The target was bacterial 8-oxo-dGTP diphosphatase: MVKVIRVVGAVIEHQGRILACRRHPDKAEGGKWEFPGGKVEPGETPQQALSREISEELDIHDAKVRDLVTRATTQSGDKRIDLACYQVDVTTLPSSSTDHDSMKWCTREQLSTLNWARADLPTVEKLTTRAATHESYSDRSKDAQR

The starting antibody Fv, with VH and VL each numbered sequentially, was: VH: QVQLQQSDAELVKPGASVKISCKASGYTFKYVFMHWAKQKPEQGLEWIGYIVLLNGNTKYNEKFKGKATLTADKSSSTAYMQLNSLTSEDSAVYFCKRVPPDHWGQGTTLTVSS VL: DIQMTQSPASLSVSVGETVTITCRASENIEGELAWYQQKQGKSPQLLVYAHSKLADGVPSRFSGSGSGTQYSLKINSLQSEDFGSYYCQHLYDPPETFGGGTRLEIK

This is the structural model for those sequences.
């Protein structure tokens, strides 16, 4: 039986820039970039887990978890990582993180220049793919699905 | 190790209010959801809602809005549920449940009898 | 609100048998389902979360499965300590409703 680790991540956007966080070198996959978040604990919904992780890591206690951006499973050694990334609205911008040694506010173009953890790549690809034809639309009925 | 201790059983008259407590100890997370559930023998379990101990944010099942009020005292790690305008339909065992980790209190039996 | 339909309501079985309990959600809950065991006079205890993950300390004879709207709890080689009531709960969208329960009794 393959072990699946359930993880959530936050896409925090401010003035067209998205927050990326670099893992502390002493942590697993240290030095790689990720969306801030963490594991879903037993009994939590994904959104509850994300609210808790943002509070614990970024000291933001009033974050609003919005729509799912991407959910994807990737292989990591003997484990599979099921990462769900959500849009998150904050009223206070984070200034530090307990689990990260660097934070960067990236344009969508700049996201692709960072050395991302493998599990975060599907979300990075979603955020950077052909945004000019689908970006800014709230209408999901456009024929772009085809 | 997480432990949840609920207040003792209550016997009350219709129309009264009651406040049930749930004290948490041994937990490692400060951003904690304290859920509440109602259990009648013939009707199973009903989810009432939750409160976040850190900031007091709540979410209620619509069925229990106006009946139940959830509060918390962060300094004592205690959550409270007040039930108002009691009727015989409120007689049940009430559980608190902490997440994370998923742990249940022992239950508080409420009997509403004239 | 998402309705959880649990079946059967009760079972009478012998030690060593295999039991399957099912829950149907009225809507897709995307695997966000938990199973609880409750012994008479006690509080519920988590057995399974995320439809198929065992909680810490739960014996491997318990397993969860399912997807979408259909989920099952299976107990292989039933032990005397497994008798009691079982509940599913979705953790998808509030209200986080429970199934009606299954009472598992000694035959």
């Amino acid at each position: 039986m393959v072990k699946v680790i359930r993880v959530v991540g936050a896409v925090i956007e401010h003035q067209g820039r998205i927050l990326a966080c670099r893992r502390h070198p002493d942590k697993a996959e240290g030095g790689k970039w990720e969306f801030p978040g963490g594991k879903v604990e037993p009994g939590e919904t994904p959104q509850q887990a994300l609210s808790r992780e943002i509070s614990e890591e970024l000291d933001i206690h009033d974050a609003k978890v919005r729509d799912l951006v991407t959910r994807a499973t990737t292989q990591s050694g003997d484990k599979r990582i099921d990462l769900a990334c959500y849009q998150v609205d904050v009223t206070t911008l984070p200034s530090s993180s307990t689990d990260h040694d660097s934070m960067k506010w990236c344009t969508r173009e700049q996201l692709s220049t960072l050395n991302w953890a493998r599990a975060d790549l599907p979300t990075v690809e979603k955020l950077t793919t052909r945004a000019a034809t689908h970006e800014s639309y709230s209408d999901r009925s456009k024929d772009a699905q085809r | 190790q997480v432990q949840l201790q609920q207040s003792d059983a209550e016997l009350v008259k219709p129309g009264a209010s009651v406040k049930i407590s749930c004290k948490a100890s041994g937990y490692t997370f400060k951003y904690v959801f304290m859920h509440w559930a109602k259990q009648k023998p013939e009707q199973g379990l009903e989810w009432i809602g939750y409160i976040v101990l850190l900031n007091g944010n709540t979410k209620y099942n619509e069925k229990f809005k106006g009946k139940a009020t959830l509060t918390a005292d962060k300094s004592s790690s205690t959550a409270y549920m007040q039930l108002n305008s009691l009727t015989s339909e409120d007689s049940a065992v009430y559980f608190c449940k902490r997440v994370p980790p998923d742990h249940w209190g022992q239950g508080t039996t409420l009997t509403v009898s004239s | 609100d998402i309705q959880m339909t649990q079946s059967p309501a009760s079972l009478s079985v012998s030690v060593g048998e295999t039991v399957t309990i099912t829950c149907r959600a009225s809507e897709n809950i995307e695997g966000e389902l938990a199973w609880y065991q409750q012994k008479q006079g006690k509080s519920p205890q988590l057995l399974v979360y995320a439809h198929s993950k065992l909680a810490d300390g739960v014996p491997s004879r318990f397993s969860g499965s399912g997807s979408g709207t259909q989920y099952s709890l299976k107990i292989n080689s039933l032990q005397s300590e497994d008798f009691g009531s079982y509940y599913c709960q979705h953790l998808y969208d509030p209200p986080e409703t429970f199934g009606g329960g299954t009472r598992l009794e000694i035959k």

All structures and binding outcomes described here came from computation, and none was measured.

The first variant combined VH p.Tyr50Leu and p.Pro100Arg, and its predicted affinity was far lower than that of the starting design, which remained the incumbent. VH Pro100, in CDR-H3, had rested against target Glu41, Glu44 and Arg52, while VH Tyr50 had grazed target Gln48. Arginine might complement the glutamates, but it also brought bulk and positive charge near Arg52. No reliable binding pose emerged to test that explanation.

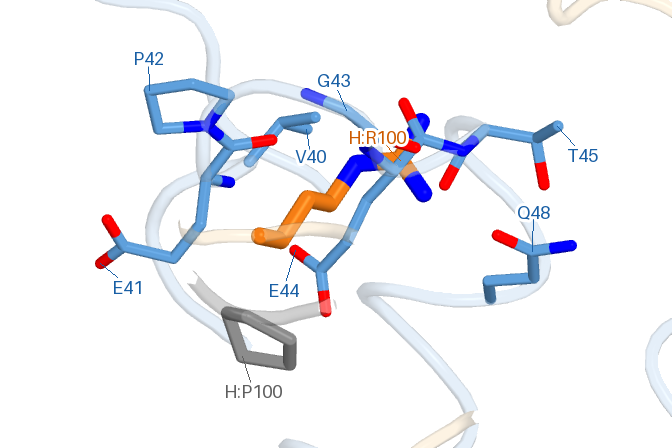
VH p.Pro100Arg overlaid on the earlier pose near target Glu41 and Glu44, with the old side chain gray, the new one orange and target residues blue. Each close-up shows one of several predicted models, with close polar atoms joined by dashes; only those that persist from model to model count as bonds in the text.

VH p.Tyr50Glu with p.Leu54His was expected to hurt binding greatly. VH Leu54, in CDR-H2, had lain against target His61. Both replacements made that loop more polar, possibly at the cost of packing, but the variant could not be placed with confidence.

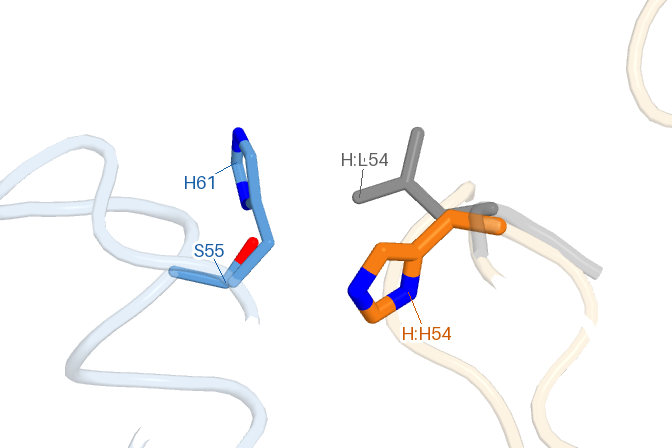
VH p.Leu54His overlaid on the earlier pose beside target Ser55 and His61.

A variant carrying VH p.Phe33Tyr, p.Tyr50Arg and p.Asn55Leu was much less likely to bind, by the model. VH Phe33 had packed against target Gln48, and VH Asn55 had hydrogen-bonded to the backbone of target His61. A leucine side chain cannot form that bond, although without a dependable pose the blame could not be assigned.

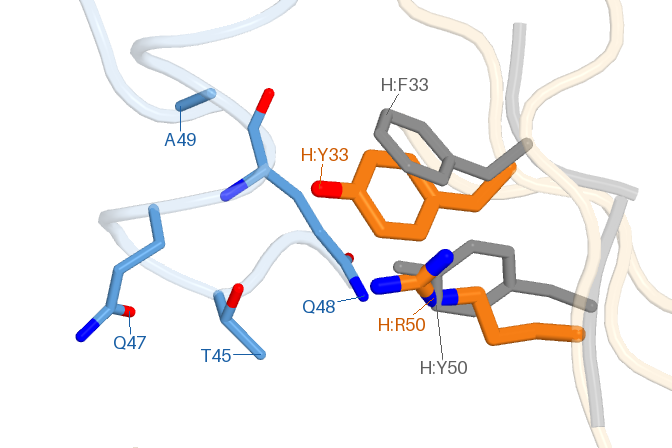
VH p.Phe33Tyr and p.Tyr50Arg superimposed on the earlier pose around target Gln47 and Gln48.

In VL, p.Ala50Gln and p.Leu91Gln together lowered predicted affinity sharply. VL Ala50 had sat against target Arg6, and VL Leu91 against target Gly43. The new contacts were uncertain, but glutamine may have been too long for the first site and too polar for the second.

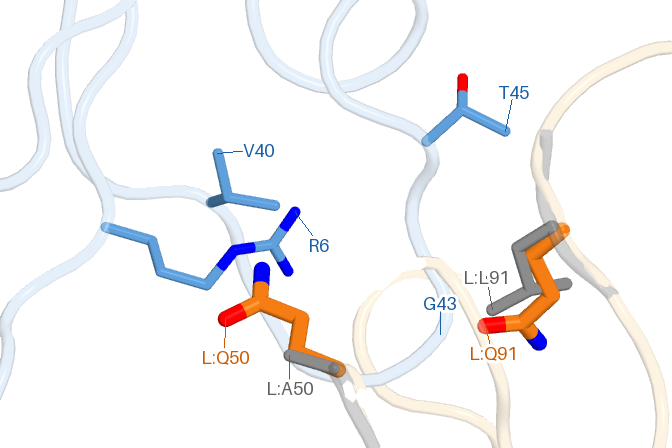
VL p.Ala50Gln and p.Leu91Gln overlaid on the earlier pose with target Arg6, Gly43 and Thr45.

Pairing VH p.Pro100Tyr with VL p.Ala50Tyr was expected to hurt severely. Compact residues that had met target Glu41, Glu44, Arg52 and Arg6 gave way to large aromatic rings. Crowding was a plausible cause, though the model found no convincing arrangement.

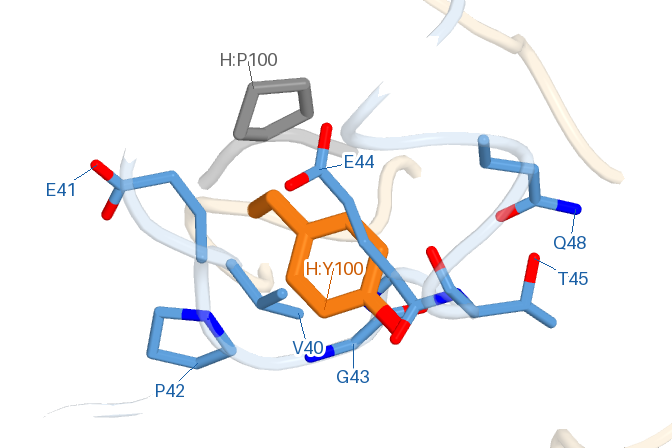
VH p.Pro100Tyr set on the earlier pose beside target Glu41 to Thr45.

With VH p.Pro100Arg and VL p.Lys53Gln, predicted affinity was far lower. VL Lys53 had hydrogen-bonded to the backbone of target Val4 and leaned on target Arg6. The pose was again unresolved. The arginine shared with the first variant cast suspicion on VH position 100 without isolating it.

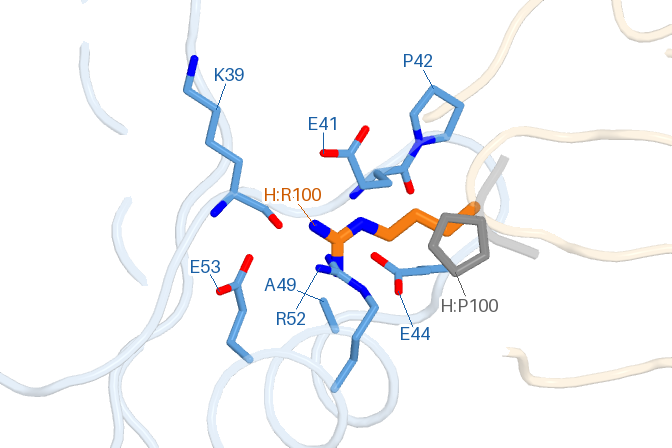
VH p.Pro100Arg overlaid on the earlier pose among target Glu41, Glu44 and Arg52.

VH p.Tyr31Gly plus p.Val99Tyr made binding much less likely in the model. VH Tyr31, in CDR-H1, had covered the target helix at Ser51, Arg52 and Ser55, and VH Val99 had fitted against target Gly43 and Glu44. No trustworthy pose resulted; glycine presumably gave up the helix packing, while tyrosine may have crowded the loop.

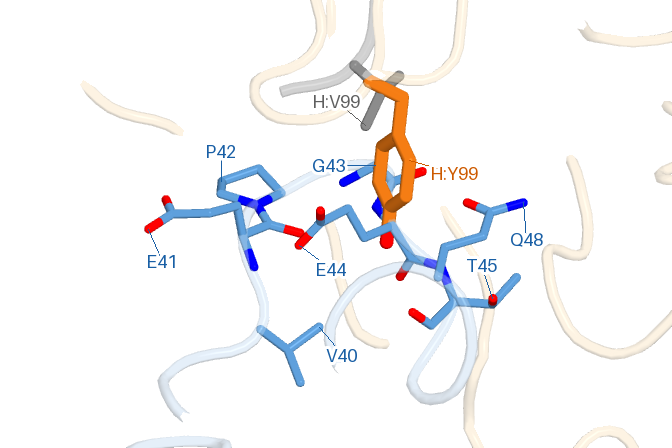
VH p.Val99Tyr superimposed on the earlier pose near target Gly43 and Glu44.

VL p.Ser52Asp plus p.Pro94Asp gave far higher predicted affinity, and this variant became the incumbent. Neither original residue had made a steady target contact. VL Asp52 made none either, and VL Asp94, in CDR-L3, only brushed target Gln48. Elsewhere, VH Tyr50 now packed against Gln48 and VL Glu96 against target Thr45, while VH Phe29 lost its contact with target Arg52. The benefit therefore seemed indirect, perhaps from a change in CDR-L3 shape that seated nearby residues better. Both replacements were carried forward, their separate contributions unknown.

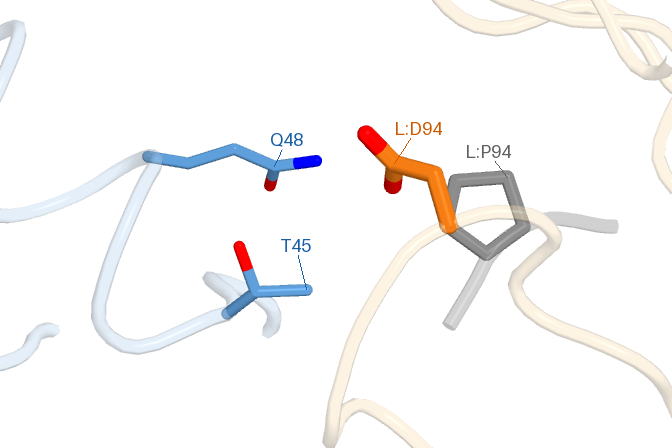
VL p.Pro94Asp beside target Thr45 and Gln48.

Adding VH p.Pro100Leu and VL p.Tyr92Glu was expected to hurt greatly. VL Tyr92 had only skimmed target Pro46 and Gln47, whereas VH Pro100 had been well packed; the variant had no reliable pose. Charged, aromatic and aliphatic substitutes for that proline had now all accompanied large losses, suggesting that its compact, rigid ring mattered, although it was never replaced alone.

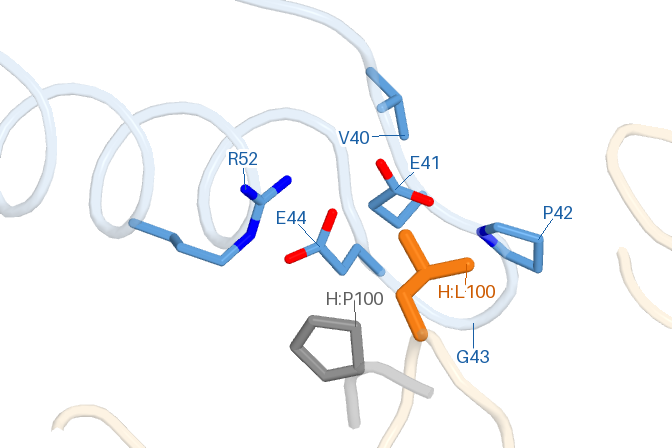
VH p.Pro100Leu overlaid on the earlier pose with target Glu41, Glu44 and Arg52.

Predicted affinity with VH p.Tyr50Phe and VL p.Leu91Met was much lower than the incumbent's. Lacking the hydroxyl, VH Phe50 only grazed target Gln48. VL Leu91 had contacted both target Gly43 and Thr45 in the incumbent, but methionine kept only Thr45. VH Phe29 regained target Arg52, which evidently did not compensate. Even conservative replacements appeared to disturb a close fit.

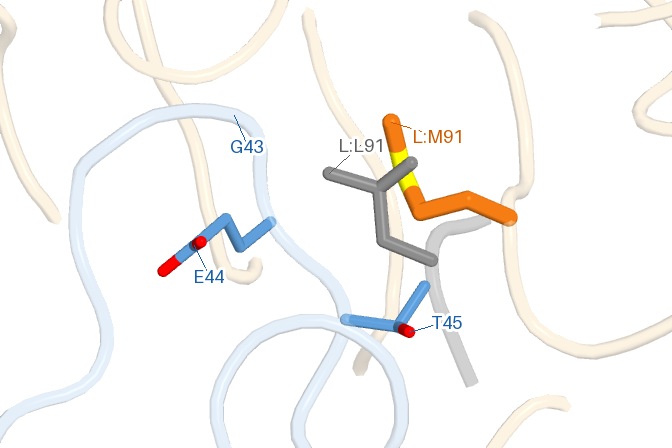
VL p.Leu91Met alongside target Gly43, Glu44 and Thr45.

The combination of VL p.Leu91Phe, p.Tyr92Gly and p.Asp94Leu was far less likely to bind, by the model. VL Phe91 retained target Thr45 but lost Gly43, and neither VL Gly92 nor Leu94 touched the target steadily. Also gone were the packing of VH Tyr50 on target Gln48, that of VL Glu96 on Thr45, and the incumbent's salt bridge between VL Glu32 and target Arg71. Altering CDR-L3 thus seemed to loosen both chains' hold.

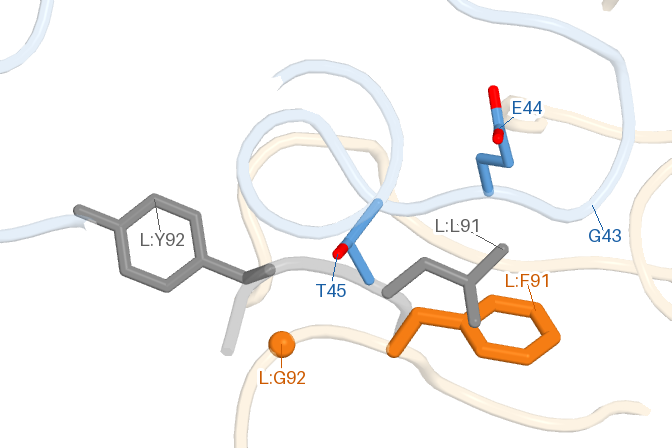
VL p.Leu91Phe and p.Tyr92Gly near target Gly43, Glu44 and Thr45.

VH p.Tyr50Leu with p.Asp102Phe lowered predicted affinity. VH Phe102 packed against target Gly43, where aspartate had only brushed Pro42 and Gly43. However, VH Leu50 scarcely reached target Gln48, and VL Glu96 lost target Thr45. Those losses may have outweighed the new contact, leaving the value of Phe102 alone unsettled.

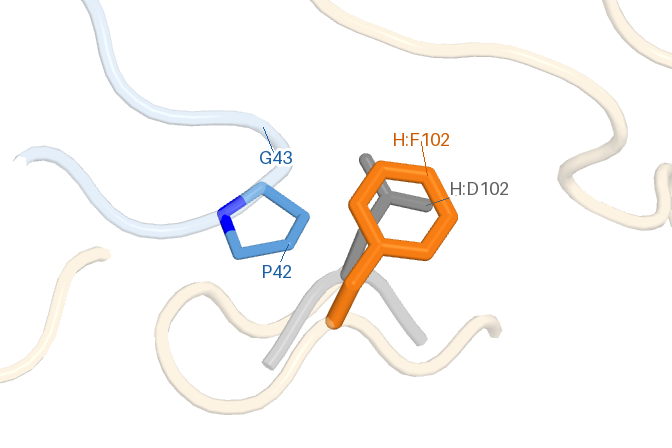
VH p.Asp102Phe beside target Pro42 and Gly43.

Combining VH p.Tyr31Met with the reversion VL p.Asp94Pro was expected to hurt badly. It removed both the aromatic ring on the target helix and the aspartate near target Gln48. Either could have mattered, and the pose was too uncertain to distinguish them.

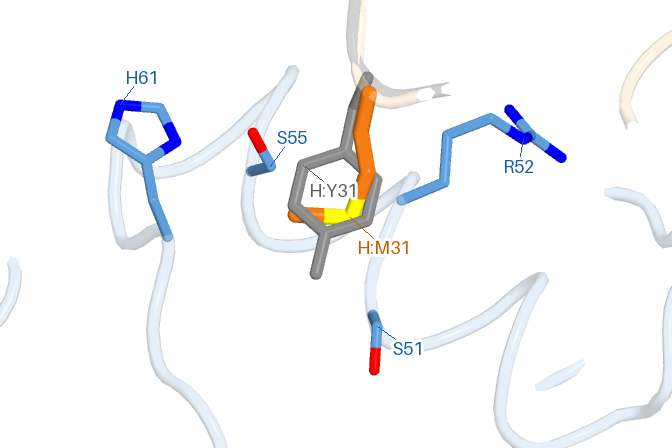
VH p.Tyr31Met with target Ser51, Arg52 and Ser55.

For VH p.Tyr31Ile with VL p.Leu91Thr, the model rated binding much less likely. No credible pose was found. Isoleucine probably could not match tyrosine's broad face against target Ser51, Arg52 and Ser55, and threonine offered less nonpolar reach toward target Gly43 and Thr45 than leucine had.

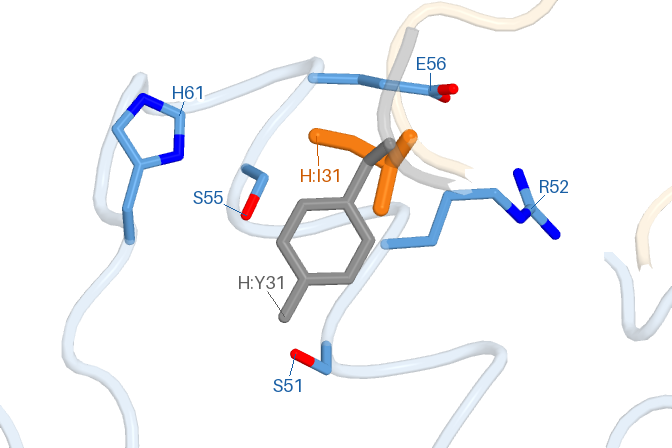
VH p.Tyr31Ile with target Ser51, Arg52, Ser55 and Glu56.

On its own, VL p.Asp94Leu gave lower predicted affinity. The light touch on target Gln48 vanished, as did the packing of VH Tyr50 on Gln48, that of VL Glu96 on target Thr45, and the salt bridge from VL Glu32 to target Arg71. This replacement alone reproduced the indirect losses of the earlier variant containing it. Aspartate apparently suited this polar neighborhood better than leucine and helped organize the surrounding contacts.

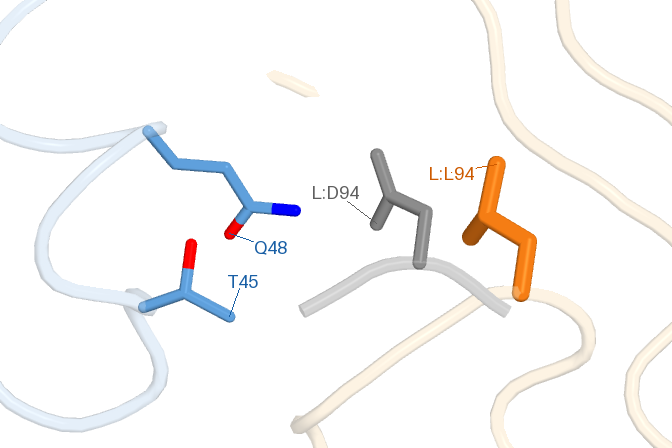
VL p.Asp94Leu near target Thr45 and Gln48.

On its own, VL p.Ala55Met gave higher predicted affinity and produced a new incumbent. The CDR-L2 alanine had made no steady target contact, but methionine reached target Pro42, and VL Leu46 also came to rest against it. A longer, flexible, nonpolar side chain plausibly filled unused space beside the proline ring.

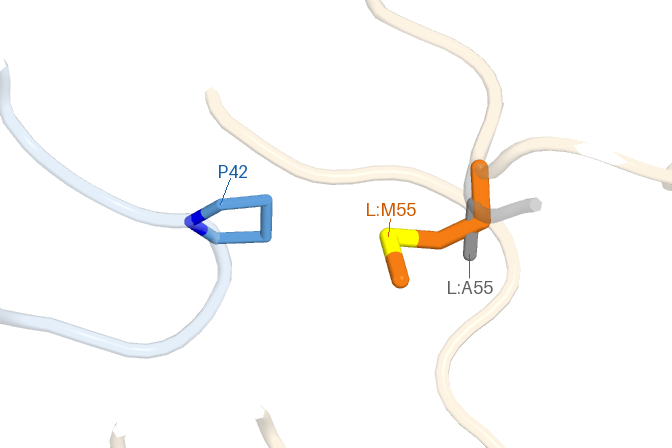
VL p.Ala55Met beside target Pro42.

VH p.Pro101Gly, together with VL p.Lys53Asn and p.Asp93Asn, was expected to help, and all three were kept. VH Pro101 had lacked a steady contact, whereas glycine formed a backbone-to-backbone hydrogen bond with target Pro42. Glycine has both flexibility and an amide hydrogen that proline lacks, either of which could have enabled the bond. VL Asn53 gave up the lysine's packing on target Arg6, VL Leu46 lost Pro42, and VL Asn93 skimmed target Thr45 and Gln47 as aspartate had. The new bond was the most visible explanation, but no variant isolated it.

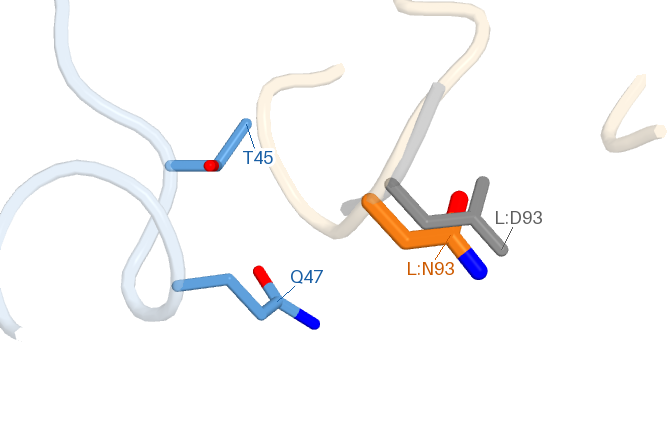
VL p.Asp93Asn near target Thr45 and Gln47.

That variant was the best overall, with a confidently modelled interface and far higher predicted affinity than the start. It carried VH p.Pro101Gly and VL p.Ser52Asp, p.Lys53Asn, p.Ala55Met, p.Asp93Asn and p.Pro94Asp.

Its sequence was: VH: QVQLQQSDAELVKPGASVKISCKASGYTFKYVFMHWAKQKPEQGLEWIGYIVLLNGNTKYNEKFKGKATLTADKSSSTAYMQLNSLTSEDSAVYFCKRVPGDHWGQGTTLTVSS VL: DIQMTQSPASLSVSVGETVTITCRASENIEGELAWYQQKQGKSPQLLVYAHDNLMDGVPSRFSGSGSGTQYSLKINSLQSEDFGSYYCQHLYNDPETFGGGTRLEIK

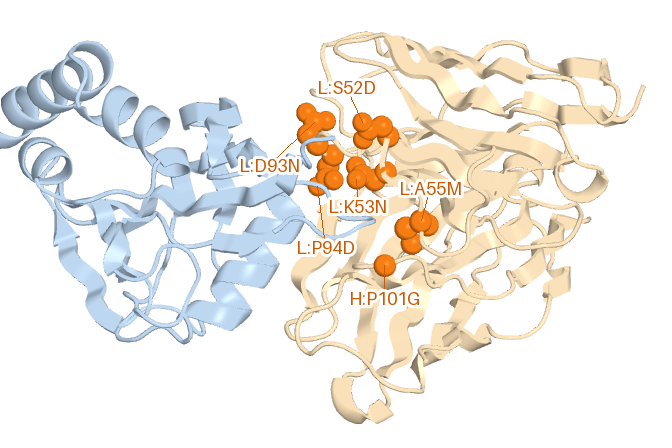
The whole final complex, with the target pale blue, the binder pale orange and side chains that differ from the start as orange spheres.

The predictions favored a binder that closely enclosed the target loop from Glu41 to Thr45. Compact VH Val99 and Pro100 and branched, nonpolar VL Leu91 fitted along it, while VL Tyr49, VL Met55 and the backbone of VH Gly101 met target Pro42. On the adjoining helix they favored aromatics: VH Tyr31 across target Ser51, Arg52 and Ser55, and VH Phe33 and Tyr50 at target Gln48. Acidic residues also featured, with VL Glu96 hydrogen-bonding to Gln48, VL Asp94 apparently supporting nearby contacts, and VL Glu32 bridging to target Arg6 and Arg71. Small VL Ala50 lay against Arg6, and VH Leu54 and Asn55 supplied packing and a hydrogen bond at target His61.

The predictions disfavored leucine at VL position 94 and, on the evidence of combined replacements only, larger residues at VH position 100 or the loss of VH Tyr31, VH Tyr50 or VL Leu91. They favored preserving that core and seeking gains at neighboring positions that had made little or no contact.